Stepwise changes to a minibinder against heme oxygenase

The target was heme oxygenase from Mycobacteriaceae.

Target sequence: MRLDFGRLDAPGYLTVLNGLLVFHTAVAEFSRETIAQELGPNVALLCRELSLRADIGLMSQWSPAAADDGCPPQPGPVFADRLRGGRDERIGAAYVAAGSVLGGRIIAANLAASGGRVFPRSFFNADGLDVGRLWHDFKMALDDFGTSGADSARVIAGALAAYALFSDLLSRPDASSGAA

Starting binder sequence: KEIKFNAKSLHLDFFKGKLGEFKDDDPEEYEKMLKLVEKISDFISDDDFDFDDLEDFLEDNNEFDDFEKIF

Modelled complex:
Amino acid sequence: MRLDFGRLDAPGYLTVLNGLLVFHTAVAEFSRETIAQELGPNVALLCRELSLRADIGLMSQWSPAAADDGCPPQPGPVFADRLRGGRDERIGAAYVAAGSVLGGRIIAANLAASGGRVFPRSFFNADGLDVGRLWHDFKMALDDFGTSGADSARVIAGALAAYALFSDLLSRPDASSGAA
Amino acid sequence: KEIKFNAKSLHLDFFKGKLGEFKDDDPEEYEKMLKLVEKISDFISDDDFDFDDLEDFLEDNNEFDDFEKIF
């Protein structure tokens, strides 16, 4: 699955932000307690919902047409049922959410290079975050978790389920169907 | 079951699972993406990892579009 972020109009960008909000809300509900218990409070997955809500809120100020089109209600709890399993699966889902910090920074750089859209992008920029340090800490905590008897197959299954949810939320047909 | 589990092996195994459907349909694209995943894994596994170095690598090799396919 691939989105061309440099070609999104305001409604398309808002749809992406809403999908990301649903995804990160679902992973937080599924995994946050397990992350604190198993990886430690210092590895808390980045309060990514706050950046997304801020960007979504600003869309109405920067792009009034997007606000008029209305952001479809995001049924986060309904999509949270896509994530299932215990401790190992919850860590796998956390891995995908943490990795989105790295991907988001790369997407932000690509958006800047595409030259055009001035959309709020504090989520993609990872504003206020030391991305390298956060990734380093998460990596070290995962290594420690792995020595404690983690079931790698279940961790991978949780990660793949989280990615499948992410892919579904970002590839909604309404955003890409027929519109040039 | 795999006994070797750490952040690097998780990264590689996850992306192999993610990319698996491409393997049969477009093996050349699959191999290209897997090589990019391995390069990124090397960057993020380095204790001295600097995100700006990864960004520079992608820029210098015109691989932003390929990175977006992975993400």
């Amino acid at each position: 699955m691939r989105l061309d972020f440099g070609r999104l109009d305001a409604p398309g960008y808002l749809t992406v932000l809403n999908g990301l909000l649903v995804f990160h809300t679902a992973v937080a509900e599924f995994s946050r307690e397990t992350i604190a218990q198993e990886l430690g409070p210092n590895v808390a997955l980045l309060c990514r919902e706050l950046s997304l809500r801020a960007d979504i809120g600003l869309m109405s100020q920067w792009s009034p047409a997007a606000a008029d089109d209305g952001c479809p209600p995001q049924p986060g709890p309904v999509f949270a049922d896509r994530l299932r399993g215990g401790r190992d699966e919850r860590i796998g889902a956390a891995y995908v959410a943490a990795g989105s910090v790295l991907g988001g920074r790369i997407i932000a750089a690509n958006l800047a290079a595409s030259g055009g859209r001035v959309f709020p992008r504090s989520f993609f920029n990872a504003d206020g975050l030391d991305v390298g340090r956060l990734w380093h800490d998460f990596k070290m905590a995962l290594d420690d978790f792995g020595t404690s008897g983690a079931d790698s197959a279940r961790v991978i299954a949780g990660a793949l389920a989280a990615y499948a949810l992410f892919s579904d939320l970002l590839s909604r047909p309404d955003a890409s169907s027929g519109a040039a | 079951k795999e006994i070797k589990f750490n952040a690097k092996s998780l990264h590689l195994d996850f992306f192999k699972g993610k990319l698996g459907e491409f393997k049969d349909d477009d093996p050349e694209e699959y191999e290209k993406m897997l090589k990019l995943v391995e390069k990124i894994s090397d960057f993020i596994s380095d204790d001295d990892f600097d995100f700006d170095d990864l960004e520079d690598f992608l820029e210098d090799n015109n691989e932003f579009d390929d990175f977006e396919k992975i993400f």

Every structure here was computed, and every statement about binding comes from evaluating those modelled interfaces rather than from measurement.

The first mutant, F5->L/D13->E/K18->R, was expected to enhance affinity and became the baseline. In the binder's opening loop, L5 kept the phenylalanine's contacts with target F145, G146, S152 and V155, giving up only A150. In helix 1, E13 still lay against target I156, while R18 added a hydrogen bond to the lysine's packing on target Y163. Binder I3 gained a backbone hydrogen bond to target S152, and binder S45 lost one to target K139. The new bonds may have helped, but no single replacement could be credited.

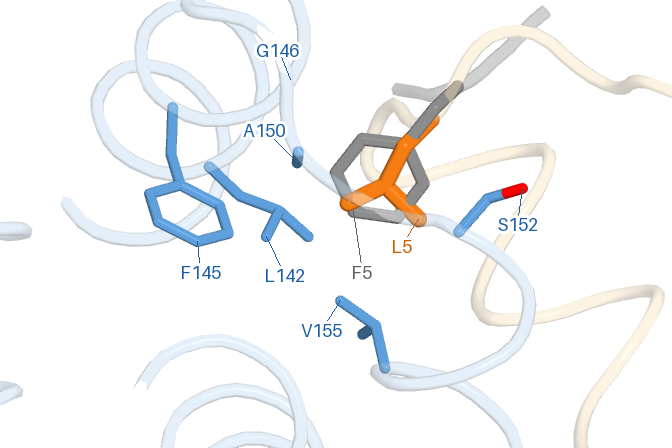
F5->L beside target F145, G146, S152 and V155, with the old side chain gray, the new one orange and target residues blue. Throughout, dashed lines are the polar contacts of just the one model drawn; a bond that most other predictions lack is treated as absent in the text.

N6->Q was expected to reduce affinity sharply. Binder N6, just ahead of helix 1, had rested against target D143, but with glutamine the binder could not be placed reliably at all. The exact geometry of asparagine may matter at this junction of loop and helix.

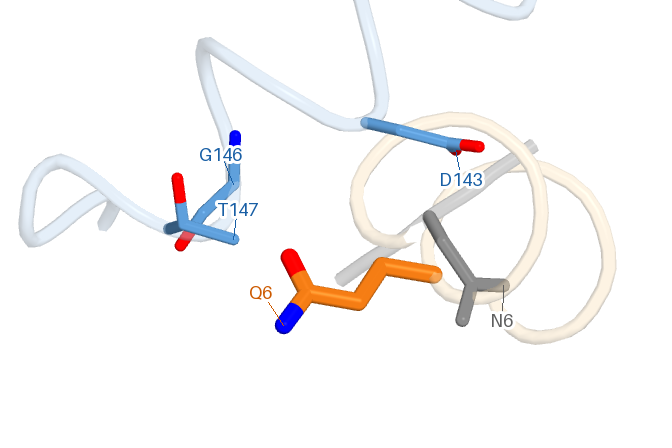
N6->Q laid onto the earlier pose, near target D143, G146 and T147.

With I44->M/E68->F, expected affinity stayed about level, and the baseline stood. In helix 2, M44 preserved the contact with target W135 and the backbone hydrogen bond to target K139, and also reached target L102. In helix 4, F68 traded a hydrogen bond to target N110 for packing against target R2 and I106. Binder D46 lost its backbone bond to target K139, so gains and losses may have cancelled.

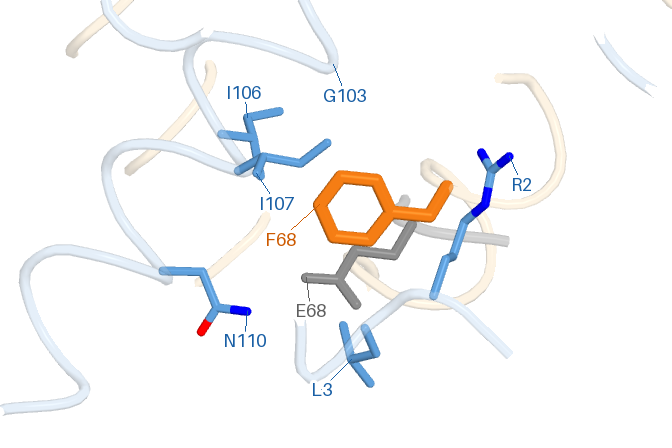
E68->F with target R2, I106 and N110.

A reduction in affinity was expected for F14->W/G17->V/F71->M. In helix 1, W14 met the same target residues as F14 (Y95, V96, A159, L160 and Y163), and V17 settled against target L160, which glycine had only grazed. At the binder's C-terminus, M71 kept target G103 but lost I107. Extra bulk in helix 1 or loss of the terminal ring could have been responsible.

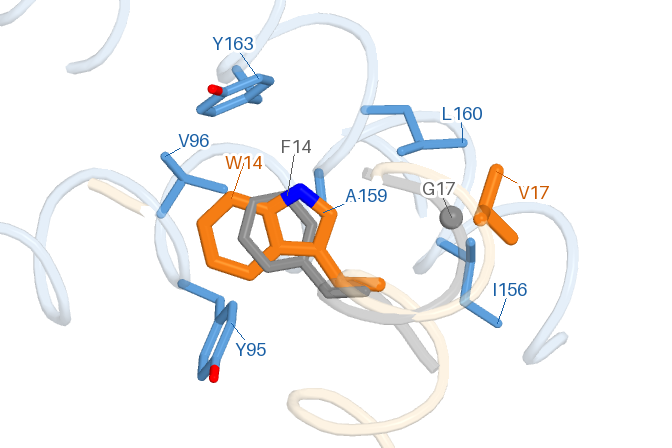
F14->W and G17->V among target Y95, V96, L160 and Y163.

L58->Y/E68->F was expected to enhance affinity, and both replacements entered the baseline. Y58, in helix 3, lay on target I106 as leucine had, while F68 gave up the hydrogen bond to target N110 and found no stable partner. The surroundings shifted: binder L54 reached target L102, binder F67 moved from target I106 to Y163, and binder F51 also left I106. Binder R18 lost its hydrogen bond to Y163, and binder D66 approached the like-charged target D4. Any benefit probably came from this repacking, since neither new ring added a partner.

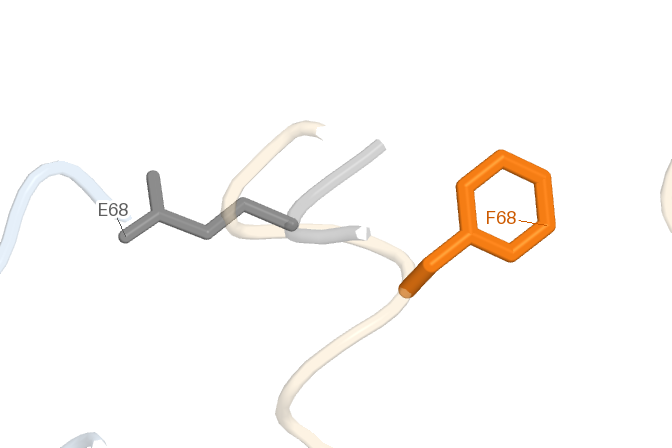
E68->F, with the old binder laid onto the new pose and no target residue close enough to draw.

K69->R left expected affinity essentially unchanged and was not kept. In helix 4, lysine had brushed target G103 and I106, and arginine brushed I106 and N110. Binder D66 moved away from target D4, but binder F67 and I70 lost contact with target Y163 and F5, respectively. This marginal position seemed to accept either positive side chain.

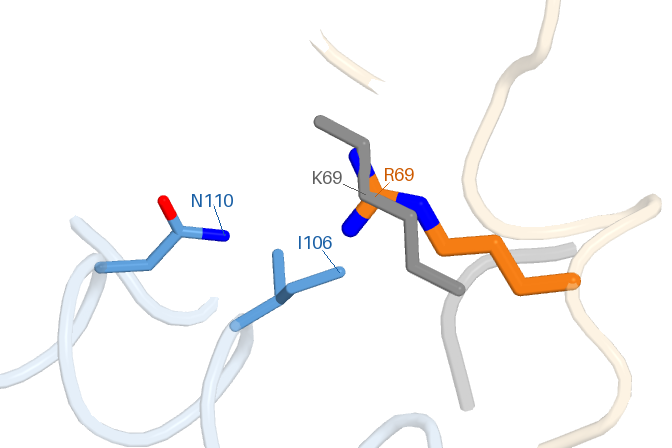
K69->R near target I106 and N110.

F15->H was expected to enhance affinity greatly, making it the new baseline. Neither residue at this helix 1 position touched the target consistently, and the gain appeared elsewhere, with binder F51 packing against target W135. The smaller, more polar ring may have altered how the binder's helices settled, but the contacts did not explain so large an effect.

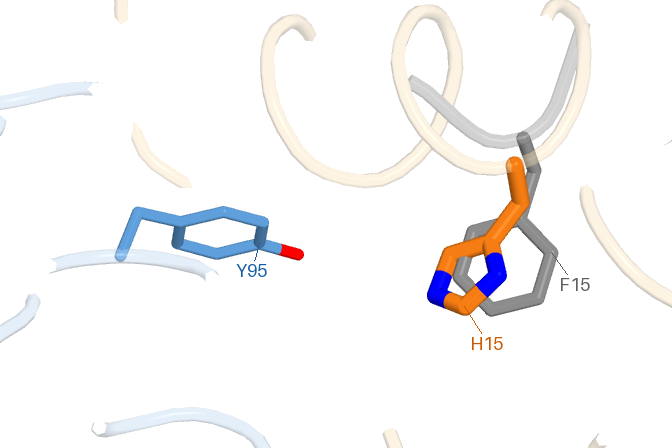
F15->H near target Y95.

For F51->I, affinity was expected to fall. In helix 3, F51 had spanned target V101, L102, V131, G132 and W135. Isoleucine retained L102 and V131 and picked up R105 but lost the rest, and binder I44 also came away from W135. A broad, flat ring apparently covered this largely hydrophobic patch better than a short, branched side chain.

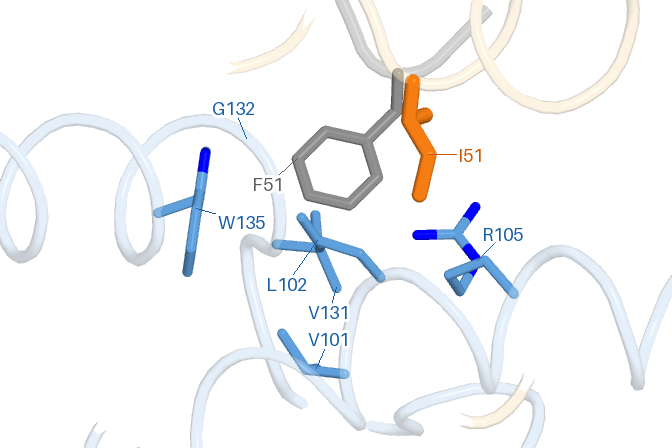
F51->I among target V101, L102, R105, V131, G132 and W135.

H11->F was expected to reduce affinity. Histidine in helix 1 had packed against target Y95, which phenylalanine scarcely reached. Although binder K69 gained target I107, binder F49 left target L102, and backbone hydrogen bonds disappeared between binder I44 and target W135 and between binder D66 and target L3. The compact, polar ring may have seated the binder better.

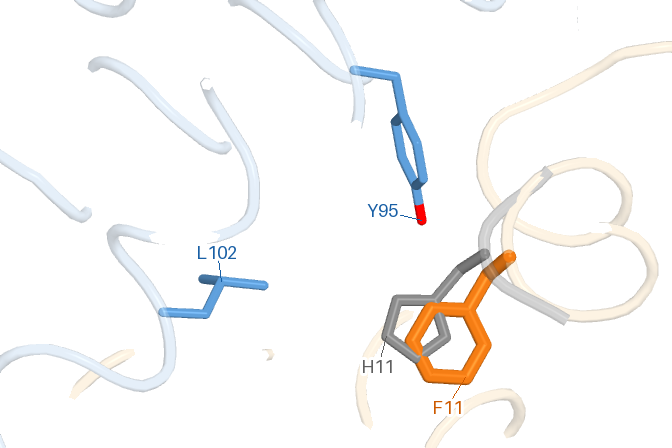
H11->F beside target Y95 and L102.

Little change in affinity was expected from K1->L, so the baseline remained. The binder's N-terminal lysine had only skimmed target S152 and A153, and leucine skimmed S152 alone. A hydrophobic group probably had little to bury against here.

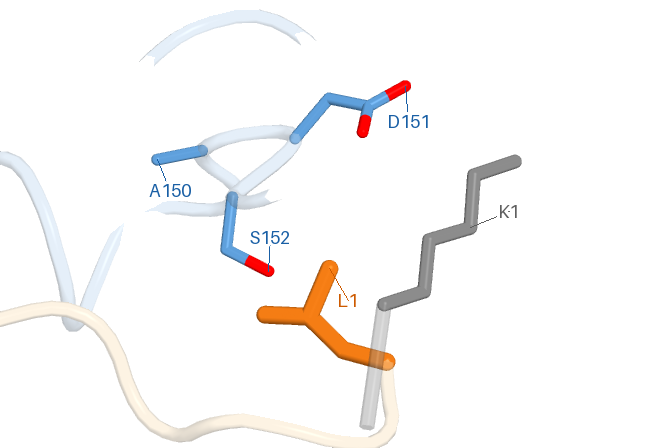
K1->L near target A150, D151 and S152.

The pair N6->T/F71->M was expected to lower affinity. T6 loosened the contact with target D143. F71 had by now come to lie among target F23, V96, S100, Y163 and F166, and methionine lost S100 and Y163. Neighbouring binder I70 shifted from target F5 to L20 and F124. Both replacements thinned their own contacts, so either could have been costly.

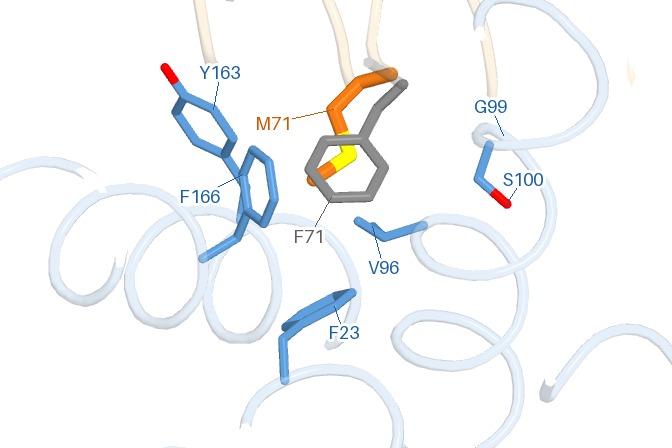
F71->M among target F23, V96, S100, Y163 and F166.

Expected affinity dropped with L5->Y. Tyrosine kept all of leucine's partners and added target A150, much as the original phenylalanine had. However, binder N6 lost target D143 and binder F51 lost target V101 and V131, despite new contacts elsewhere such as binder I70 with target L20. The larger ring may have nudged the binder out of its preferred fit.

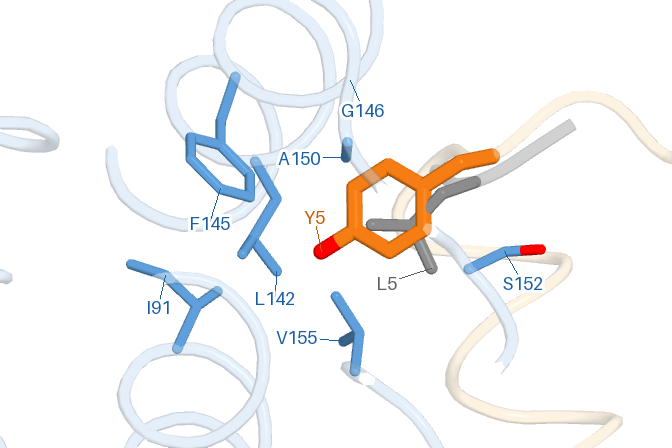
L5->Y beside target F145, G146, A150, S152 and V155.

D65->N was expected to be roughly neutral and was set aside. In the loop before helix 4, aspartate had only fleeting contact with target M1, R2 and L3, and asparagine with M1. The negative charge seemed to contribute little.

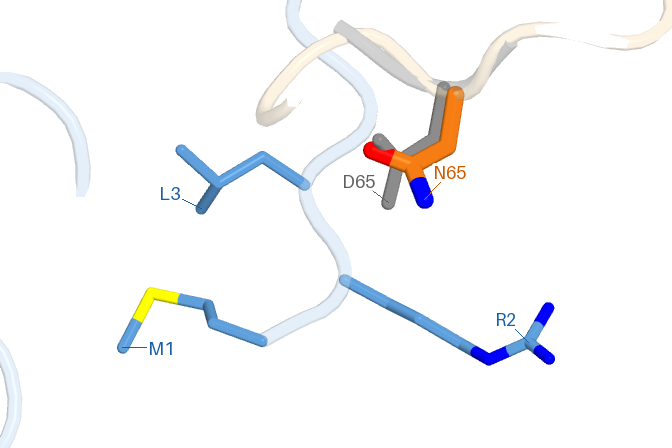
D65->N near target M1, R2 and L3.

H11->F/F22->Y/F71->M was expected to reduce affinity. This time F11 stayed against target Y95, and position 22 in helix 1 had no lasting target contact with either ring. M71 held target V96 and F166 but lost F23, S100 and Y163, while binder D66 gained target I107. H11->F had been unfavourable alone, so the share due to methionine was uncertain.

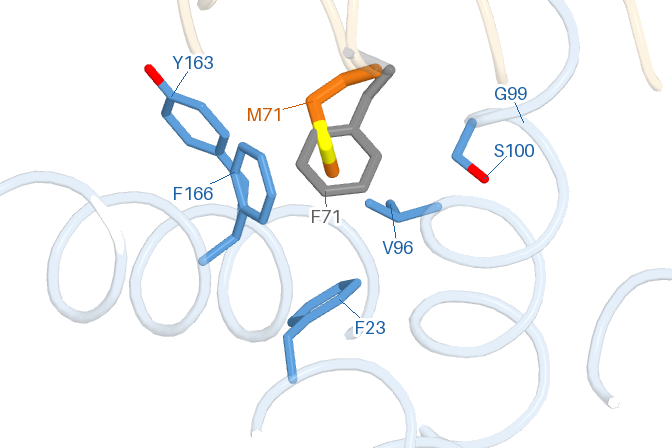
F71->M with target F23, V96, S100, Y163 and F166.

A large reduction in affinity was expected for K4->P/N6->T/Y58->L. In the opening loop, P4 grazed target S152 where lysine had no regular partner, and T6 again weakened the contact with target D143. L58 remained on target I106. The whole binder shifted, and its F51 lost target V101 and G132, although binder H11, R18 and S45 formed hydrogen bonds to target Y95, Y163 and K139, respectively. Those bonds apparently could not compensate, and the cause could not be assigned to one replacement.

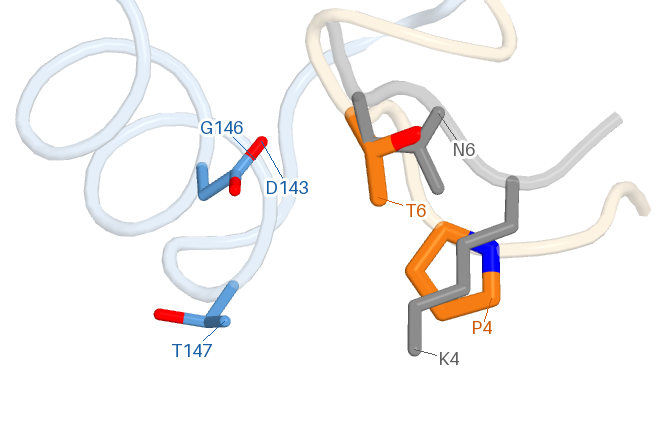
N6->T and K4->P near target D143, G146 and T147.

The best design was the baseline reached with F15->H, carrying F5->L/D13->E/F15->H/K18->R/L58->Y/E68->F. Its interface was confidently modelled, and its affinity was expected to be far above that of the starting binder.

Final binder sequence: KEIKLNAKSLHLEFHKGRLGEFKDDDPEEYEKMLKLVEKISDFISDDDFDFDDLEDFYEDNNEFDDFFKIF

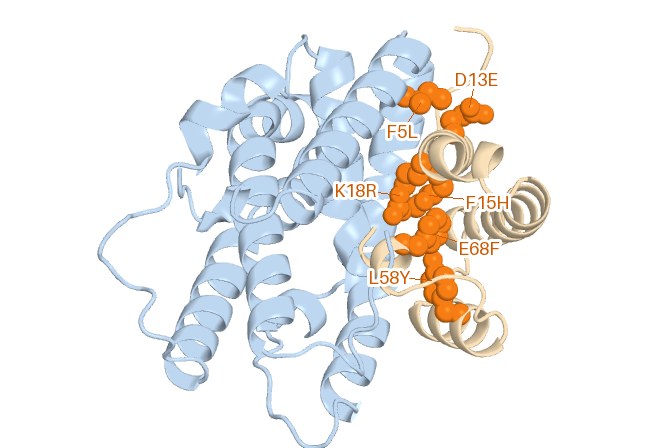
The final complex, with the target pale blue, the binder pale orange and side chains that differ from the start as orange spheres.

Overall, the predictions favoured hydrophobic side chains fitted to several target patches. Binder L5 and L10 covered the surface around target F145, V155 and I156, while binder F14 lay between target Y95 and Y163. Binder F51 needed its ring, apparently to span target L102 and W135, and binder F67, I70 and F71 gathered around target F166. Binder Y58 rested on target I106, though its benefit was never isolated. Polar support came from binder backbone hydrogen bonds to target K139, D143 and S152, and from salt bridges joining binder D52 and E55 to target R105.

The predictions also favoured asparagine at binder position 6 and histidine at 11 and 15, the latter without direct contact. They argued against tyrosine at 5, glutamine at 6, phenylalanine at 11 and isoleucine at 51, and less conclusively against threonine at 6 and methionine at 71, which were tried only in combination. Peripheral positions 1, 65 and 69 tolerated the replacements tried but gained nothing from them.